# Refining a helical minibinder against sunflower SAUR50

The starting binder covers two neighbouring surfaces of the auxin-responsive protein SAUR50 from Helianthus annuus. One is an N-terminal helix whose nonpolar face is bordered by lysines and glutamines. The other is a hydrophobic patch formed by a strand and a short helix. All structures and binding outcomes here are computational estimates, and none has been measured.

Target sequence: MGLIRKSHKQTQALAIKKIIKKCSSFGKNNDDSGLPNDVPKGHFVVYVGERRNRYIVPISCLDHPTFQDLLQRSEEEFGFNHDMGIIIPCQEVDFLSFFSMIA

Starting binder, with 83 residues and three helices: SNAGRIAYLHHLLDIIEELVDMAADANDQGDIKRAKRLARAIRRKLRRFLATWSRTIPSEKLGENFTEAARLIRQFIEDILNQ

Predicted structure:
């Protein structure tokens, strides 16, 4: 059994986890259904194409260069002023084709 | 809707939490290139969080917590990218 030593970055990470958990406690007006409570840990939601088809994707997608390009195009095309979530600017069929290639 | 945007903000924070853990672990393992790559991903999510928040009306207490979260996350990003 040794001393427990935490790096500065791990201390910062713990502080971030604490404040994020605090946000969740105060933000649960409810389980308003349908939205975040169907999203597993380690995943996030994107909306694809003009119909805004909703997809739940794993965070590991962020490591793929093609997905990084799609996110960069999203920021360039839609900016930060759009009131929907992350919008992927491609047709749904192209998104599904891409996603099946990296699976 | 405002409730939908608040739910999305919580989801973005959940993503950021996972990325922060990965970045801290990479940094502790000496993998500084990966830590910086993850920090840039966190920065991208934080920008989206801030943009969505600007169109949202949270309760006063939730807004205070969002402010503190954003401050801590930004400091974490800067500390990794500037090392």
């Amino acid at each position: 059994m040794g001393l427990i030593r935490k790096s500065h970055k791990q201390t910062q990470a713990l502080a971030i986890k604490k404040i994020i958990k605090k946000c969740s406690s105060f933000g649960k007006n409810n389980d308003d259904s349908g939205l975040p409570n169907d999203v597993p840990k380690g995943h996030f939601v994107v909306y694809v194409g003009e119909r805004r088809n909703r997809y739940i994707v794993p965070i590991s997608c962020l490591d793929h260069p093609t997905f990084q390009d799609l996110l960069q195009r999203s920021e360039e095309e839609f900016g930060f002023n759009h009131d929907m979530g992350i919008i992927i600017p491609c047709q749904e069929v192209d998104f599904l084709s891409f996603f099946s290639m990296i699976a | 809707s405002n409730a939908g945007r608040i739910a999305y903000l919580h989801h973005l924070l959940d993503i950021i939490e996972e990325l922060v853990d990965m970045a801290a672990d990479a940094n502790d393992q000496g993998d500084i290139k990966r830590a910086k790559r993850l920090a840039r991903a966190i920065r991208r999510k934080l920008r989206r969080f801030l943009a969505t928040w600007s169109r949202t009306i949270p309760s006063e207490k939730l807004g205070e917590n969002f402010t503190e979260a954003a401050r801590l996350i930004r400091q974490f990003i800067e500390d990794i990218l500037n090392q």

Binder helices 1 and 3 lie against target Ile16, Ile19, Ile20 and Cys23. Helix 1 also reaches the patch at target Phe44, Ile59 and Leu62. Each variant is made from, and compared with, the best design so far.

## 1. F76R

F76R, in helix 3, comes out far behind in the prediction and is dropped. Binder Phe76 rests against target Lys9, Gln12 and Ile16. Arginine replaces that flat ring with a flexible, charged side chain, but the variant cannot be placed reliably on the target, so its contacts offer no explanation.

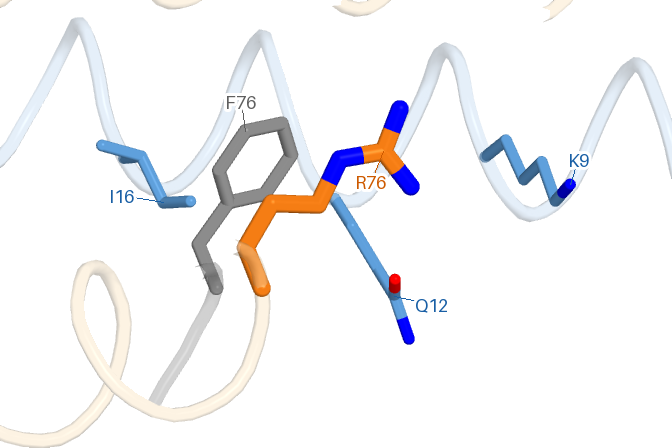
F76R beside target Lys9, Gln12 and Ile16, with the old side chain gray, the new one orange and target residues blue. These views use one predicted model apiece and draw its polar contacts as dashes; the text counts only contacts that most of the models share.

## 2. G4F

G4F, early in helix 1, is predicted to boost binding slightly and is kept. The glycine has no lasting contact, whereas phenylalanine meets target Phe44 and Ile86, plausibly covering nonpolar surface that glycine cannot reach. The binder also shifts: its Tyr8 gains target Leu62, while its Ile15, Glu18 and Leu19 leave target Ile59.

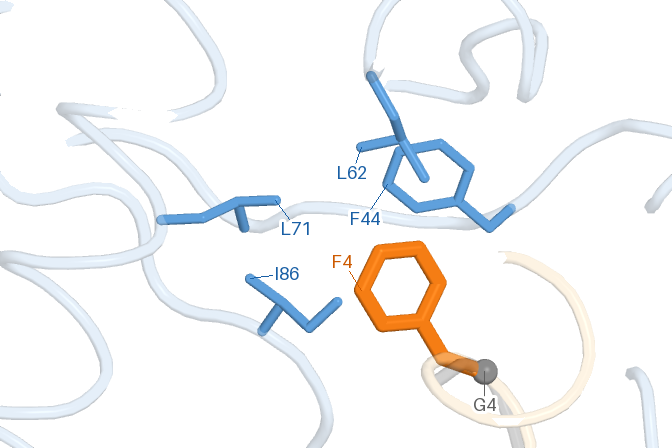
G4F with target Phe44, Leu62, Leu71 and Ile86.

## 3. D14S and D79R

Together, D14S in helix 1 and D79R in helix 3 are predicted to be harmful, and neither is kept. Binder Asp14 only grazes target Ile20 and Ser24, while binder Asp79 hydrogen-bonds to target Gln12. The variant has no dependable modelled placement. Making the binder more positive beside a lysine-rich helix may be unfavourable, but neither substitution can be blamed individually.

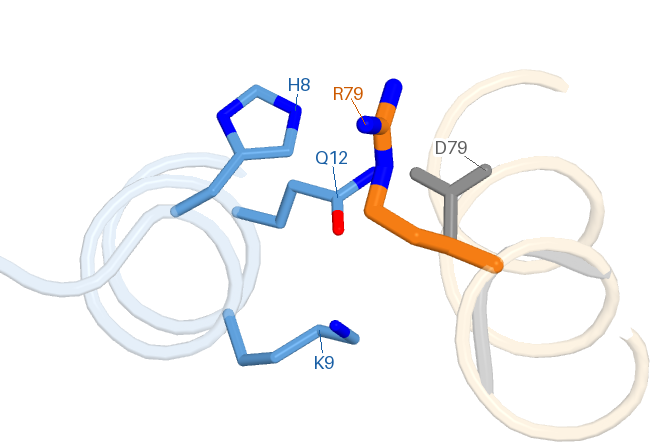
D79R near target His8, Lys9 and Gln12.

## 4. K61E and F66Q

With K61E and F66Q, both in helix 3, the design edges ahead in the prediction, and both carry forward. Binder Lys61 leans on target Phe26, but its replacement finds no regular partner. Glutamine at 66 keeps the phenylalanine's contact with target Cys23. Meanwhile, binder Ile6 and Leu9 move onto target Phe26, so the small gain may come from repacking nearby.

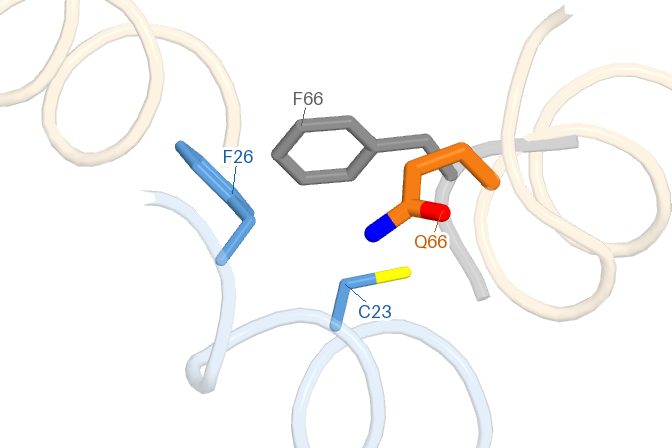
F66Q alongside target Cys23 and Phe26.

## 5. F4E and R47K

F4E in helix 1 plus R47K in helix 2 comes out about level in the prediction and is not adopted. Position 4 gives up target Phe44, Leu71, Phe80 and Ile86 for target Gly34. Binder Lys47 reaches target Phe80, where the arginine had no lasting contact. In the shifted pose, binder Arg5 forms a salt bridge with target Asp83, and such new contacts may offset the lost hydrophobic packing.

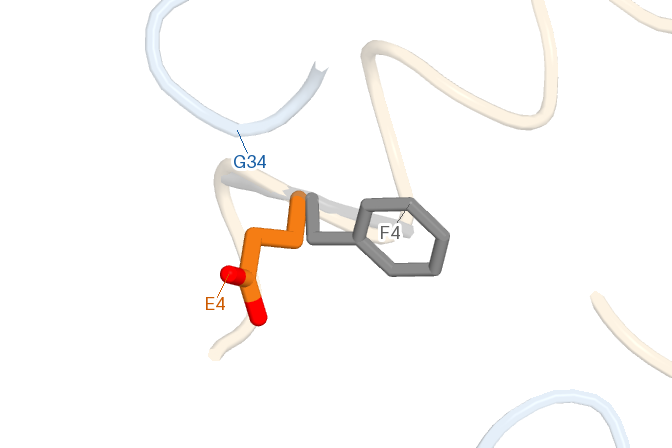
F4E next to target Gly34.

## 6. A3Y, N65M and Q66W

A3Y in helix 1, with N65M and Q66W in helix 3, is predicted to be slightly helpful, giving a new best design so far. Binder Tyr3 brushes target Asp31, Gly42 and His43, where alanine had no consistent partner. Binder Met65 retains the asparagine's contacts with target Ile19, Lys22 and Cys23 and adds Phe26, while tryptophan takes over from glutamine against target Cys23. Greasier side chains plausibly suit this end of the target helix, though the individual effects are not separated.

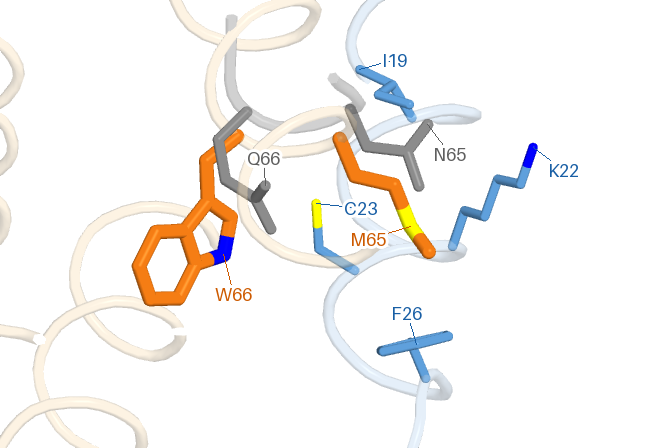
N65M and Q66W with target Ile19, Lys22, Cys23 and Phe26.

## 7. T52R

T52R, in helix 2, leaves predicted binding essentially unchanged, so threonine stays. The threonine touches target Phe80, whereas arginine pairs with target Glu75. Binder Arg48 loses target Gln72 and binder Tyr8 loses target Leu71, suggesting that the new salt bridge is part of an even trade.

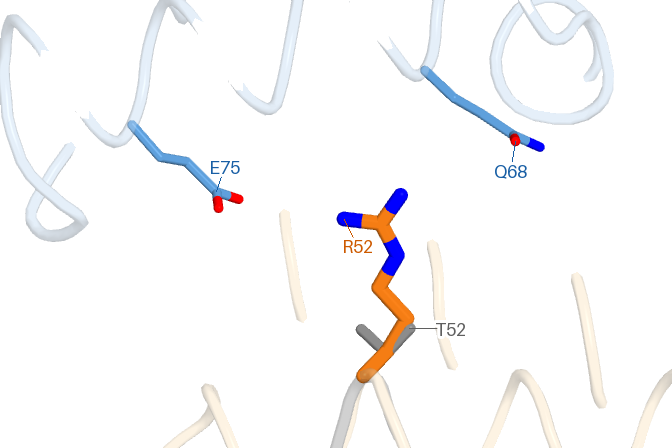
T52R near target Gln68 and Glu75.

## 8. E17D

The helix 1 substitution E17D is predicted to be harmless but no improvement, and is left out. Binder Glu17 lies against target Lys17 and forms a salt bridge with target Lys21. In a shifted pose, the shorter aspartate pairs with target Lys17 and touches Ile20. Either acid seems able to find a lysine here.

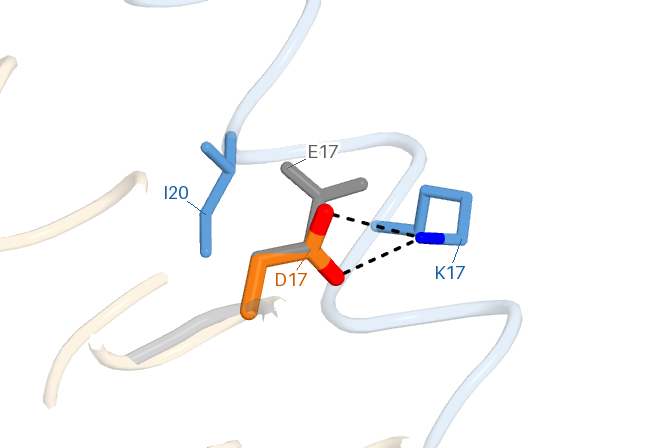
E17D beside target Lys17 and Ile20.

## 9. V20I, A41V and R48Y

Combining V20I in helix 1 with A41V and R48Y in helix 2 is predicted to diminish binding, and the set is discarded. Position 20 keeps target Ala13 and Ile16, and position 41 has no stable contact either way. Binder Arg48 touches target Gln72 and pairs with Glu75, whereas tyrosine meets target Phe80. The binder moves, pulling its Phe4 off target Phe44 and Ile86. The lost salt bridge or lost packing could contribute, but no single cause is isolated.

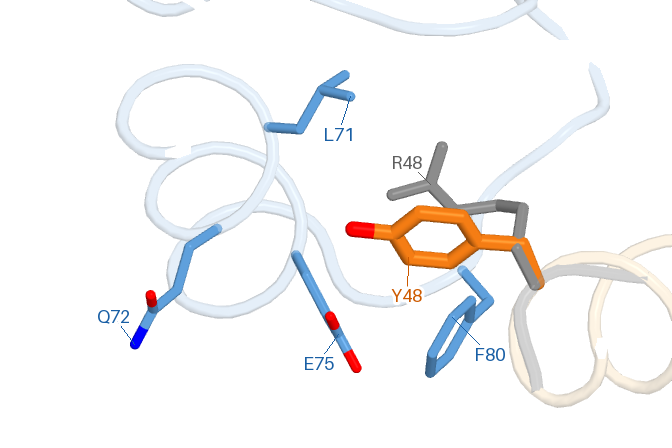
R48Y among target Leu71, Gln72, Glu75 and Phe80.

## 10. D28I and L62I

D28I in helix 1 and L62I in helix 3 fall behind in the prediction and are not retained. Binder Asp28 hydrogen-bonds to target Ser7 and Gln10, while isoleucine simply rests against target Lys6 and Gln10. Binder Leu62 sits against target Phe26, but its differently branched replacement only skims target Phe26 and Asn30. Looser packing may matter, as may isoleucine's modest preference for helices compared with leucine.

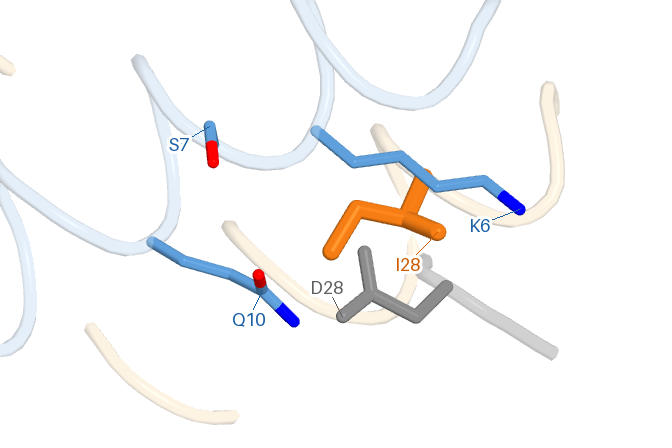
D28I with target Lys6, Ser7 and Gln10.

## 11. N27W and L72M

N27W in helix 1 with L72M in helix 3 makes little difference to predicted binding, and both are set aside. Tryptophan touches target Lys9, just as asparagine does. Methionine keeps the leucine's contacts with target Ala15 and Ile16 and adds Ile19. Extra bulk and reach may add little on a surface already covered.

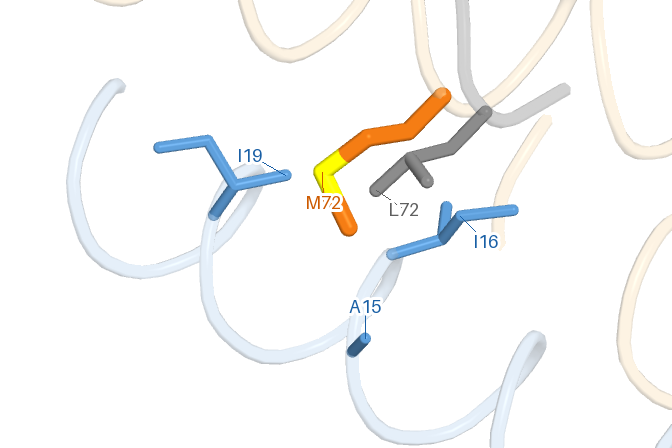
L72M against target Ala15, Ile16 and Ile19.

## 12. K45F

K45F, in helix 2, comes out far ahead in the prediction and becomes the best design so far. In the preceding design, binder Lys45 has no persistent contact. Phenylalanine settles against target Phe44, Leu62 and Ile86, a nonpolar cluster where burying a charge would be costly. Covering it with an aromatic ring probably explains the gain.

The pose adjusts too. Binder Phe4 leaves target Phe44 and Ile86, binder Tyr8 gains target Asp83 and Met84, and binder His11 gains target Leu35. Helix 2 thus appears to occupy the patch while helix 1 engages nearby loops.

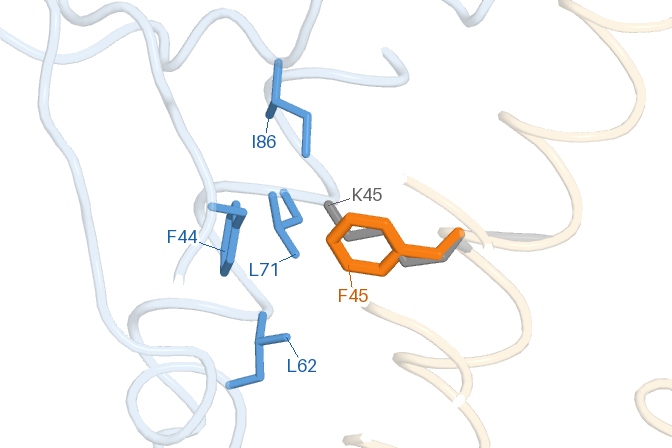
K45F with target Phe44, Leu62, Leu71 and Ile86.

## 13. D28K

The charge reversal D28K, in helix 1, is predicted to be neutral and is not carried forward. The aspartate's hydrogen bonds to target Ser7 and Gln10 give way to glancing contact with target Lys6 and Gln10. Those bonds look dispensable in this design, which cautions against blaming their loss for variant 10.

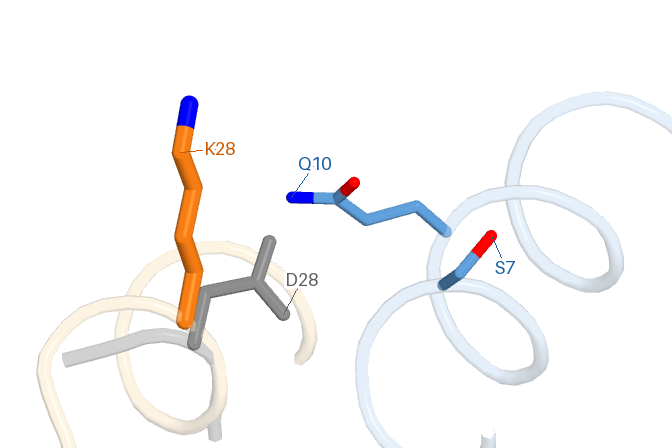
D28K near target Ser7 and Gln10.

## 14. M65P

M65P, in helix 3, roughly ties in the prediction, so methionine remains. Proline keeps target Lys22 and Cys23 but loses Ile19 and Phe26. It also tends to disturb helices, so the contacts do not readily explain the tie, although binder Tyr3 and Phe4 may compensate by gaining target Leu35.

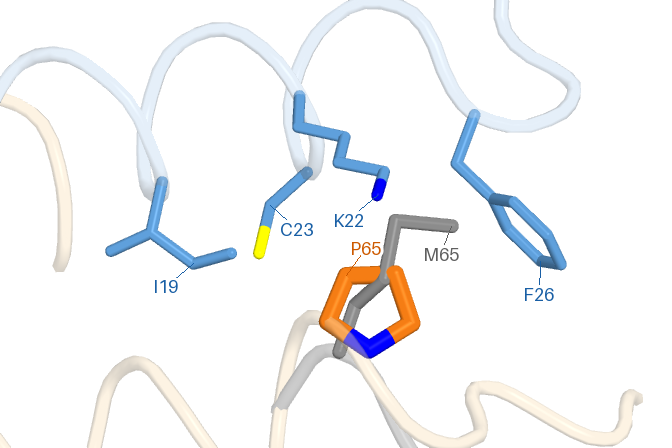
M65P beside target Ile19, Lys22, Cys23 and Phe26.

## 15. R47K and F76R

R47K in helix 2 and F76R in helix 3 are together predicted to boost binding slightly, and both are kept. Position 47 touches target Phe80 with either side chain. Binder Arg76 preserves the ring's contacts with target Lys9, Gln12 and Ile16 and adds a hydrogen bond to Gln12, consistent with arginine's hydrocarbon stem and polar tip.

F76R alone falls far behind in the prediction for variant 1. The intervening substitutions may anchor the binder well enough to accommodate it, though a contribution from R47K cannot be excluded.

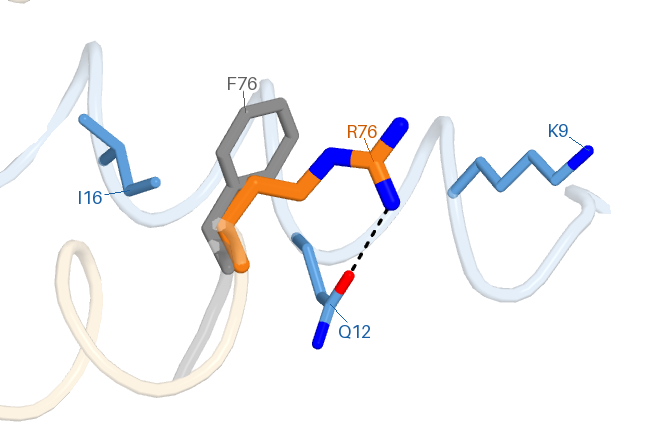
F76R with target Lys9, Gln12 and Ile16.

## What SAUR50 wants from a binder

Variant 15 is the best overall, far ahead of the start in the prediction and with a confidently modelled interface. It carries A3Y, G4F, K45F, R47K, K61E, N65M, F66W and F76R.

Final sequence: SNYFRIAYLHHLLDIIEELVDMAADANDQGDIKRAKRLARAIRRFLKRFLATWSRTIPSEELGEMWTEAARLIRQRIEDILNQ

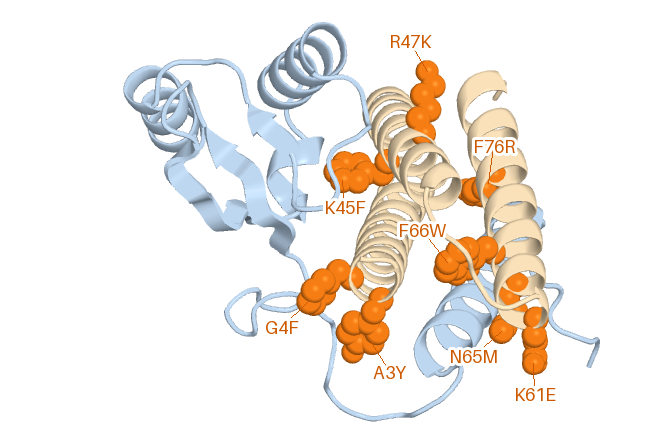
The final complex, with the target pale blue, the binder pale orange and side chains that differ from the start as orange spheres.

Above all, the predictions favor a hydrophobic ring at binder position 45, facing target Phe44, Leu62 and Ile86. Phenylalanine at binder position 4 gives a smaller gain on that patch, but ends up beside target Gly34.

Along the target's N-terminal helix, the favored design keeps nonpolar side chains at binder positions 13, 20, 65, 66, 69, 72 and 73, although 65 and 66 tolerate quite different residues. Around them, binder Glu17 and Asp21 pair with target Lys17, and binder Arg5, Arg34, Arg44 and Arg55 pair with the target's acidic Asp63, Glu75 and Asp83. Most of these contacts are not tested individually.

The predictions disfavor D14S with D79R, D28I with L62I, and V20I with A41V and R48Y. Arginine at binder position 76 is favored only in the later context, alongside R47K. An added salt bridge or larger side chain brings no automatic predicted gain, so judge each substitution by what happens across the whole interface.